# Substitutions in a minibinder against a Leptospira DUF4274 protein

The target is a DUF4274 domain-containing protein from Leptospira, or possibly one domain of it: MKNLPFPIDRLAFIEAYFSSSAFGPIQRNSFEELKNSLELHYALLEYDWDGGMKFVRWVAESPLCDLGTALVIYWKMCPSFYTQFQNEHEAKLEGENVRENFIFLKELESRILGKEFQSENIQYDPANDETNDCFLHDEETGKWKIPDLLKRPNQGKPFPQFAFFEDVYSTEEFRALFQKYESEERRINFSETTLV

Its binding site is mostly helical and rich in acidic side chains, with aromatic patches among them.

The binder has 82 residues and meets the site with two helices and nearby loops. It starts as: FFFFFSVDGDGDDDDNNRRFHNALILHKIIRALERIVEILDFLERVEENPDDEDEGLHFKVFMAKKHKVRLIKRVKLLMKLL

Predicted structure:
């Protein structure tokens, strides 16, 4: 078996509750069951950002948020869009949601520069992430520059890419655990619907 | 559709596990494609209403285009696992 970042049971839990396979929206109680920085990081990687910024803010505010996880958030927000705004008031002209995201981005940037995370064990390299469209747009017409430190890989161990887990997904152990957690997730969402 | 992941058989477990793996990957692909279609529909409506003053429209258009590119790349990566 490959050297997994967490047990197969936890992989199945995260796939059932936090990925596009989930039946309903991510519940706060489910989020609070993530046990460490590696689980939190994977949940963020599997998260569909069309679900909005609520989950992303939970991740960034968690004491389990690793520096590498914060870097993933920073770059997935496309900071090059926000360099056009001198401050939150200029961002507000685009919209209140844009103002809120500008504030969040700049606070996250400050925390990354200040190393204000309880762990720094996960490496993220924005230049070596094929899904990071925003890195290659370093030619900003911006009112501020993305700090060079955020453009380089932080210290830590790279998190495995999705293909690393492929062999696990074809095991009987994973299938049984995933089906168990999928049933639990669906029951929670049906219960939430009917209790209203 | 909901029974897709509730497959259980007394047959060959390797065959069931392979079918489950393929079903999981295919589900992820289908969800990504559905979101791409929703983004394309959104972008078309924006082009049809160029004077729309909806709050944050410039941001929504920018992020929708970025998300579409990311989803296309994700579909390509997932297709390699089938």
């Amino acid at each position: 078996m490959k050297n997994l970042p967490f047990p197969i049971d936890r992989l199945a839990f995260i796939e059932a509750y936090f990925s596009s396979s989930a039946f309903g929206p991510i519940q706060r109680n489910s989020f609070e069951e993530l046990k460490n920085s590696l689980e939190l990081h994977y949940a963020l990687l599997e998260y569909d950002w069309d679900g909005g910024m609520k989950f992303v803010r939970w991740v960034a505010e968690s004491p389990l948020c690793d520096l590498g996880t914060a870097l993933v958030i920073y770059w997935k927000m496309c900071p090059s869009f926000y360099t056009q705004f001198q401050n939150e008031h200029e961002a507000k002209l685009e919209g209140e949601n844009v103002r809120e995201n500008f504030i969040f981005l700049k606070e996250l940037e400050s925390r990354i520069l200040g190393k204000e995370f309880q762990s720094e064990n996960i490496q993220y390299d924005p230049a070596n992430d094929e899904t990071n469209d925003c890195f290659l747009h370093d030619e900003e017409t911006g009112k501020w520059k993305i700090p060079d430190l955020l453009k380089r890989p932080n210290q830590g161990k790279p998190f495995p890419q999705f293909a690393f887990f492929e062999d696990v997904y074809s095991t009987e152990e994973f299938r049984a655990l995933f089906q168990k957690y999928e049933s639990e997730e669906r029951r929670i969402n049906f219960s939430e619907t009917t209790l209203v | 559709f909901f029974f897709f992941f509730s497959v259980d058989g007394d047959g060959d477990d390797d065959d069931n596990n392979r079918r489950f793996h393929n079903a999981l990957i295919l589900h992820k692909i289908i969800r990504a494609l559905e979101r791409i279609v929703e983004i394309l529909d959104f972008l078309e409506r924006v082009e049809e209403n160029p004077d729309d003053e909806d709050e944050g429209l410039h941001f929504k258009v920018f992020m929708a285009k970025k998300h579409k590119v990311r989803l296309i790349k994700r579909v390509k990566l997932l297709m390699k696992l089938l």

All structures and binding effects here come from computation rather than experiment. Each candidate is compared with the parent sequence, the best design up to that point.

## K28→Y

Problem: What happens when tyrosine replaces K28 in the binder's first helix?

Solution: The predicted effect is strongly negative. Lysine forms salt bridges with target E15 and E46 and rests against F162, whereas the candidate cannot be placed reliably. Losing the positive charge beside these acids is a likely cause.

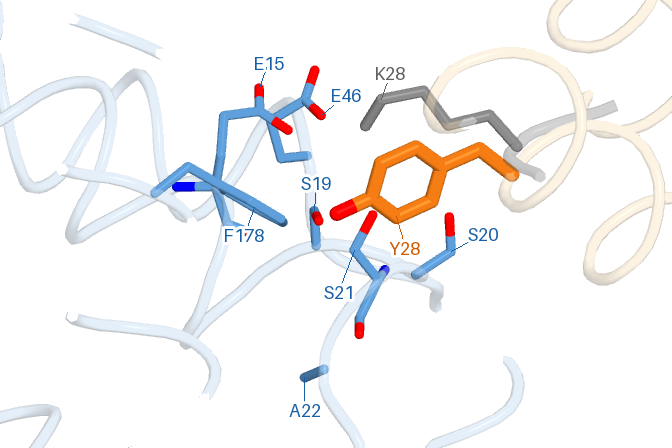
K28→Y overlaid on the parent pose, with the old side chain gray, the new one orange and target residues, including E15 and E46, blue. The close-ups each come from a single predicted structure, whose polar contacts are dashed; the text goes by what most predictions agree on, which may be fewer bonds.

## D8→E/R70→L/L78→Y

Problem: How does the binder fare with D8→E in a loop, plus R70→L and L78→Y in helix 2?

Solution: Together they have a large negative predicted effect. In the parent sequence, R70 hydrogen-bonds to the target's K76 backbone, L78 touches target F162, and D8 has no lasting partner. The candidate has no dependable binding mode, and no substitution can be singled out.

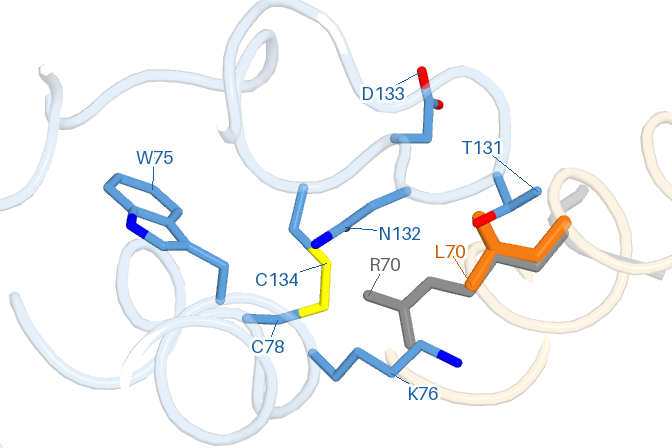
R70→L near target K76, T131 and D133.

## R31→N

Problem: What does asparagine do in place of R31 in helix 1?

Solution: Its predicted effect is sharply negative. Arginine lies against target S20, and with asparagine the binder's position becomes uncertain. Length or charge may matter on this acidic surface, but that modest contact hardly explains the drop.

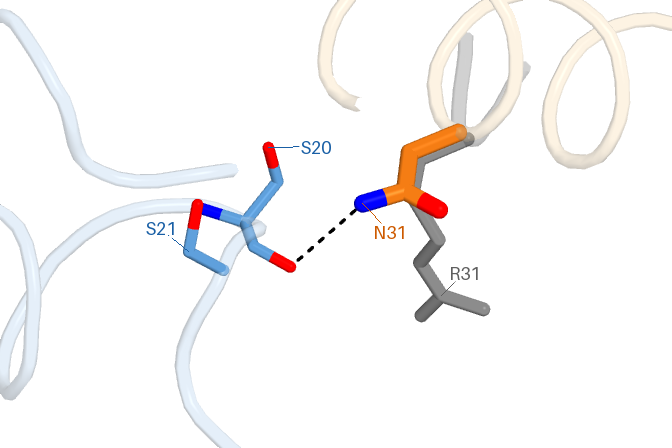
R31→N beside target S20 and S21.

## I25→M/G56→L

Problem: What follows from pairing I25→M in helix 1 with G56→L in the loop before helix 2?

Solution: The pair is strongly negative in the prediction. Binder I25 originally meets target F162, and G56 makes a backbone-to-backbone hydrogen bond with target E94. No trustworthy complex emerges afterward, and either substitution could be responsible.

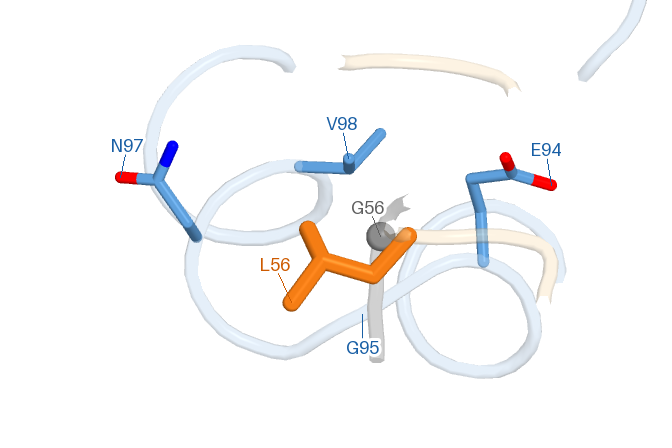
G56→L overlaid on the parent pose, near target E94, G95 and N97.

## E55→P/R70→Y

Problem: How do proline at loop position 55 and tyrosine at position 70 of helix 2 affect the binder?

Solution: The predicted effect is heavily negative. Binder E55 touches target G95 and hydrogen-bonds to the E96 backbone, while binder R70 bonds to the target's K76 backbone. The candidate finds no convincing placement. Proline might constrain the loop, but its effect is not separated from tyrosine's.

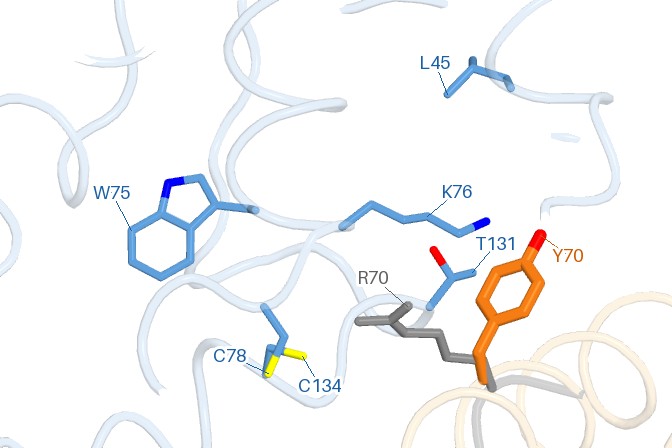
R70→Y near target W75, K76 and C78.

## I25→V

Problem: What comes of shortening binder I25 to valine?

Solution: A large negative effect is predicted. Isoleucine leans on target F162 from helix 1, while the valine candidate has no reliable pose. Only one carbon is removed, and the contacts do not account for so large a response.

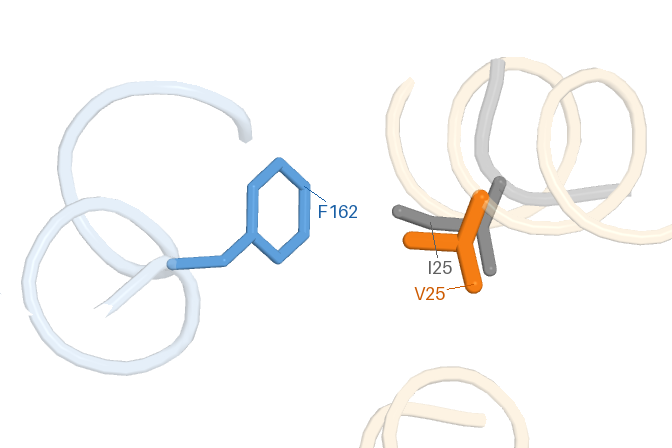
I25→V next to target F162.

## G56→D/H58→R/R70→Q

Problem: What results from G56→D in the loop, with H58→R and R70→Q in helix 2?

Solution: The predicted effect is positive, and this candidate becomes the parent sequence. D56 keeps the backbone bond to target E94, so that bond does not require glycine. Where H58 lay against target F81 and E94, R58 forms a salt bridge with E94 and a hydrogen bond to Q84. Q70 leaves target K76 for T131.

Elsewhere, binder K66 gains a salt bridge to target D133, while binder I25 and K28 lose touch with F162. Better charge pairing may underlie the gain, but the credit belongs to the substitutions as a group.

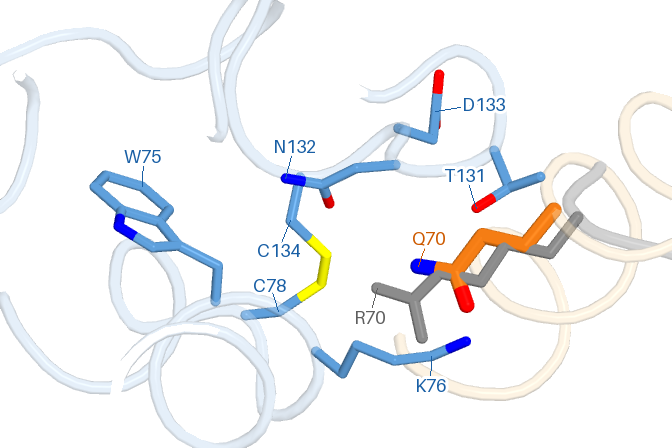
R70→Q near target K76, T131 and D133.

## F2→H

Problem: How does histidine compare with F2 in the binder's opening loop?

Solution: The predicted effect is about neutral, so the parent sequence stays. Phenylalanine touches target F23, whereas histidine has no steady partner. Binder D56 meanwhile picks up target G95 and N97, so the lost contact is probably either minor or offset.

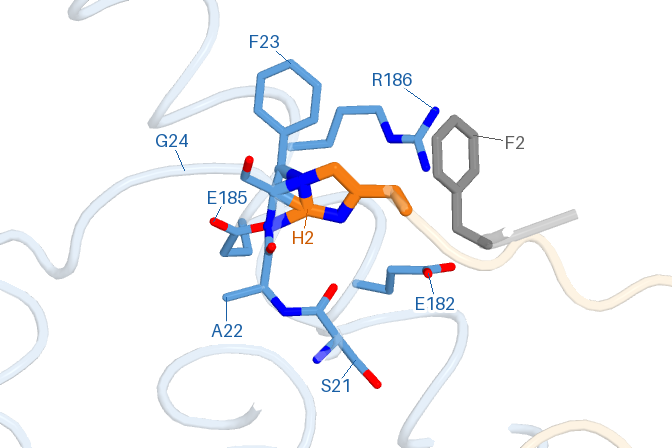
F2→H near target F23 and R186.

## R31→W/F62→M

Problem: What happens with tryptophan at position 31 of helix 1 and methionine at position 62 of helix 2?

Solution: The prediction is strongly negative, and the binder adopts a different pose. R31 grazes target S20 and A22, but W31 holds no contact. F62 sits on target C78 and F81, whereas M62 ends up by F174 and F178. Either substitution could drive the move.

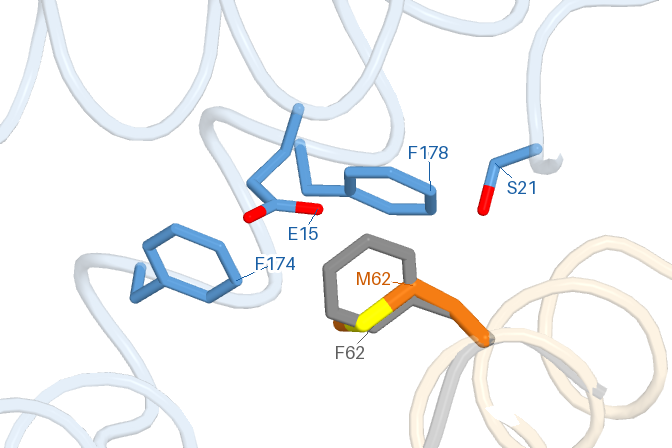
F62→M with the old binder overlaid on the new pose, near target F174 and F178.

## V7→A/F62→Y

Problem: What do V7→A in the opening loop and F62→Y in helix 2 do together?

Solution: Their predicted effect is positive, and both are carried forward. A7 gives up a faint contact with target R175 and Q179, while Y62 keeps an aromatic ring on target C78 and F81. These contacts show neither why the candidate improves nor which substitution matters.

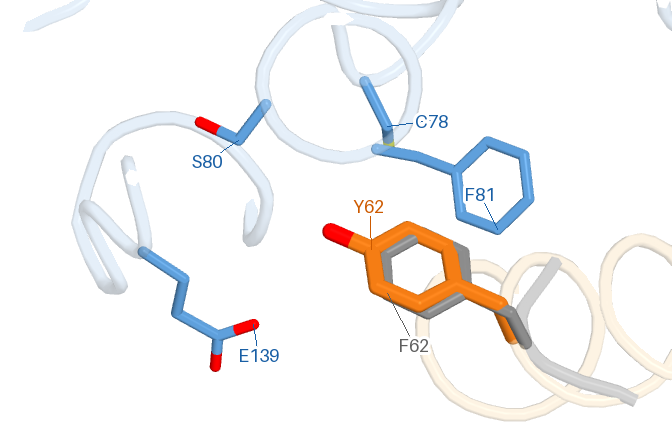
F62→Y beside target C78 and F81.

## H21→A

Problem: What is the effect of trimming H21 in helix 1 to alanine?

Solution: It is predicted to be positive, and A21 joins the parent sequence. Histidine touches target E166, Y169 and S170, while alanine retains Y169 and S170. Binder K28 regains target F162 and binder L81 reaches E166, although binder I25 and L77 lose contact with Y169 and F162, respectively. The smaller side chain may let the helices settle more comfortably.

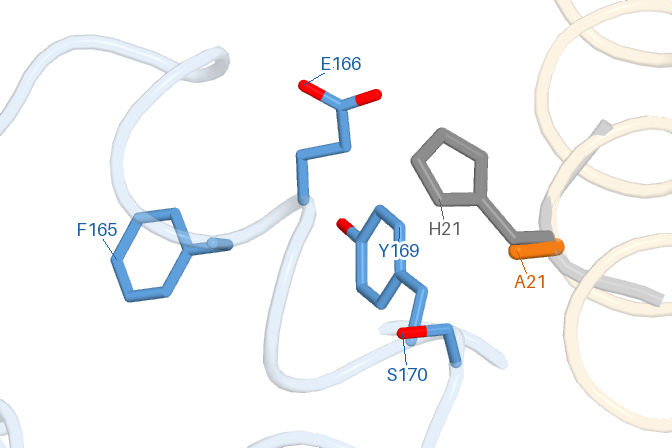
H21→A near target E166, Y169 and S170.

## L81→Q

Problem: How does glutamine fare in place of L81, near the end of helix 2?

Solution: The modelled effect is roughly neutral, and leucine is kept. Glutamine still lies on target F162 and A163 but no longer on E166. This position appears to tolerate a polar side chain of similar size.

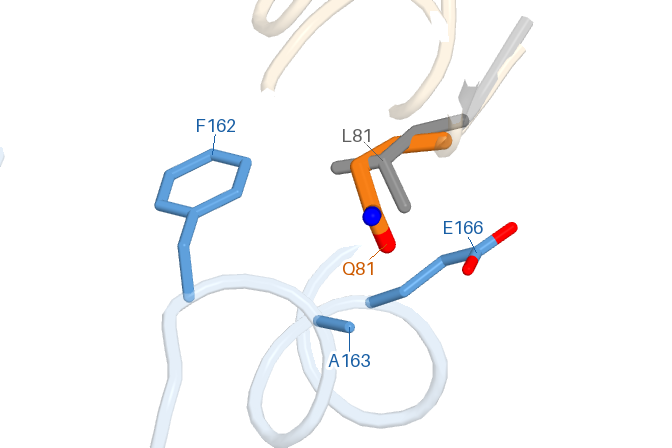
L81→Q beside target F162, A163 and E166.

## F20→R/K28→R

Problem: What if arginine replaces both F20 and K28 in helix 1?

Solution: A strongly negative effect is predicted. F20 nestles against target F174, R175 and F178, and K28 pairs with target E15 and E46. The candidate sits differently, with neither arginine steadily engaged. Putting a charge on the aromatic patch is a plausible cause, though K28→R may also contribute.

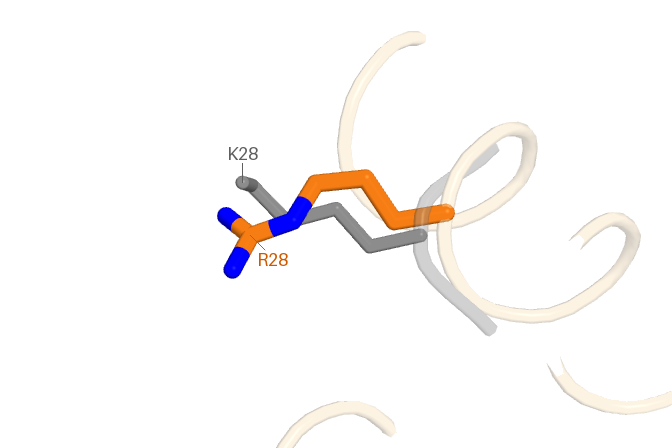
K28→R with the old binder overlaid on the new pose and no target residue near enough to draw.

## F4→M/F20→N/L24→V

Problem: How does the binder respond to F4→M in the opening loop, with F20→N and L24→V in helix 1?

Solution: The combined predicted effect is steeply negative. F4 has no regular partner, but F20 and L24 together cover target Y169, F174 and F178. The pose changes, and none of the new residues maintains a contact. Reduced hydrophobic coverage probably matters, although the substitutions are not tested separately.

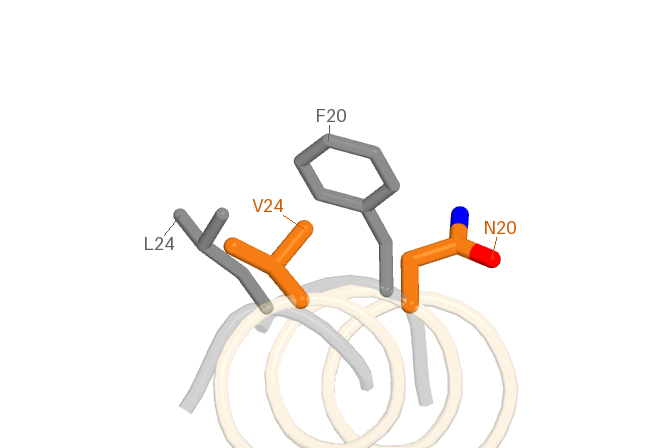
F20→N/L24→V with the old binder overlaid on the new pose and no target residue within drawing range.

## L24→M/H27→F

Problem: What do methionine at position 24 and phenylalanine at position 27 bring to helix 1?

Solution: The predicted effect is close to neutral, and neither is adopted. M24 keeps leucine's contacts with target Y169, F174 and F178 and adds E15. F27 stays on target S21 but loses histidine's hydrogen bond to the S20 backbone, and binder R35 loses its salt bridge to target D50. Methionine seems able to cover the aromatic patch, though gains and losses may cancel.

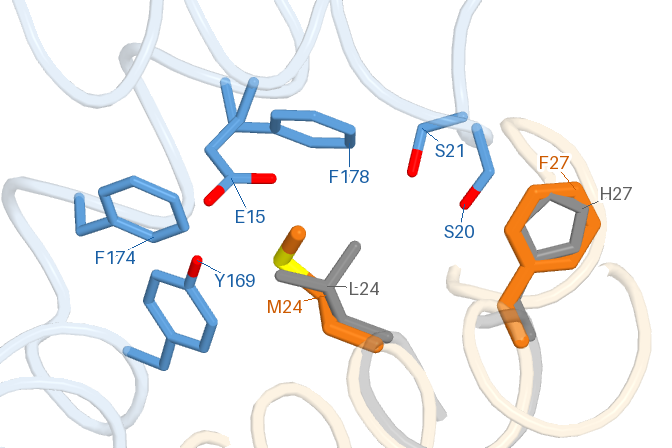
L24→M/H27→F near target S21, Y169, F174 and F178.

## F1→M/F59→L

Problem: What follows from F1→M at the binder's tip and F59→L in helix 2?

Solution: The prediction is essentially neutral, leaving the parent sequence in place. Neither residue at position 1 holds on to the target. L59 meets target F81 and V98 as phenylalanine does, and binder D56 adds hydrogen bonds to target N97. A hydrophobic side chain without a ring may suffice here.

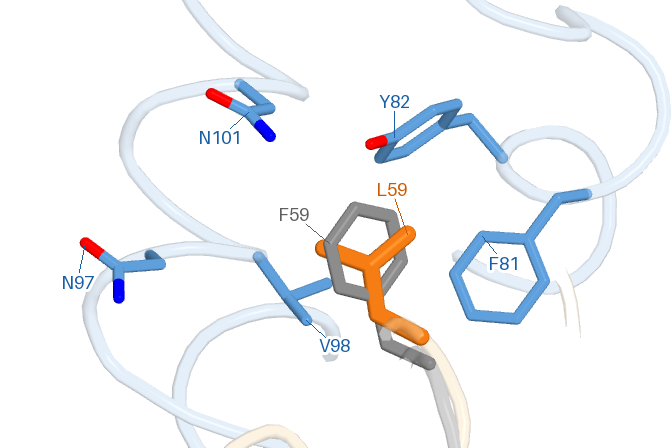
F59→L near target F81, N97 and V98.

## F2→P

Problem: What does proline do in place of binder F2?

Solution: Its predicted effect is about neutral, and it is not retained. In this parent sequence F2 only brushes target R186. Proline loses that contact while binder I25 regains target F162, consistent with a small role for this loop position.

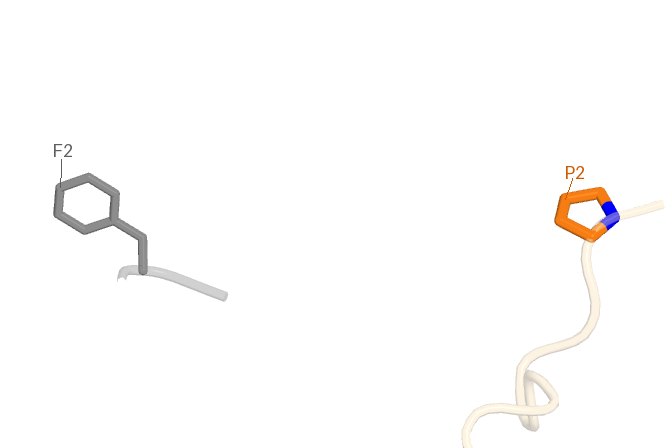
F2→P with the old binder overlaid on the new pose and no target residue close enough to show.

## The final design and what the target favors

The best design is the H21→A candidate, which carries V7→A/H21→A/G56→D/H58→R/F62→Y/R70→Q: FFFFFSADGDGDDDDNNRRFANALILHKIIRALERIVEILDFLERVEENPDDEDEDLRFKVYMAKKHKVQLIKRVKLLMKLL

Relative to the start, the predicted effect is strongly positive, and the interface is modelled with confidence.

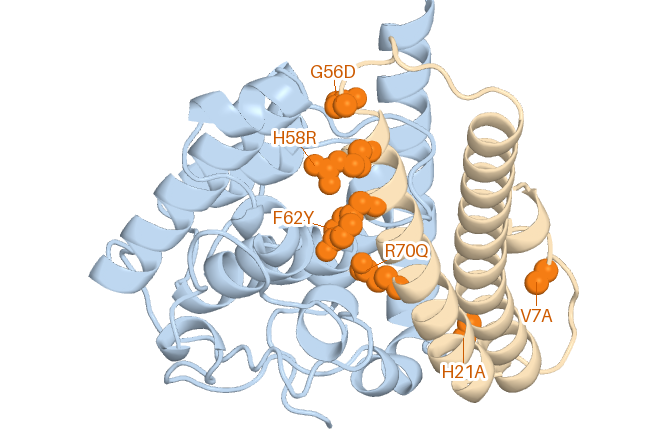
The final complex, with the target pale blue, the binder pale orange and the substituted side chains as orange spheres.

On helix 1, the predictions favor substantial hydrophobic side chains over target Y169, F174 and F178: phenylalanine at binder position 20 and leucine or methionine at 24, with a small alanine at 21. They also favor lysine at 28, facing target E15 and E46, and keeping binder I25 and R31, for less evident reasons.

On helix 2, they favor an aromatic residue at 62 and a hydrophobic one at 59, both against target F81. In the final model, Y62 also hydrogen-bonds to target D138. Positive charges meet the surrounding acids: binder R58 pairs with target E94, K66 with D133 and D138, and R74 with E46. Binder D56, R58 and Q70 are supported only as a set.

Binder positions 1, 2 and 81 tolerate the substitutions tried. The predictions argue against K28→Y, R31→N and I25→V individually and, from combined substitutions only, against replacing F20 with a polar or charged residue.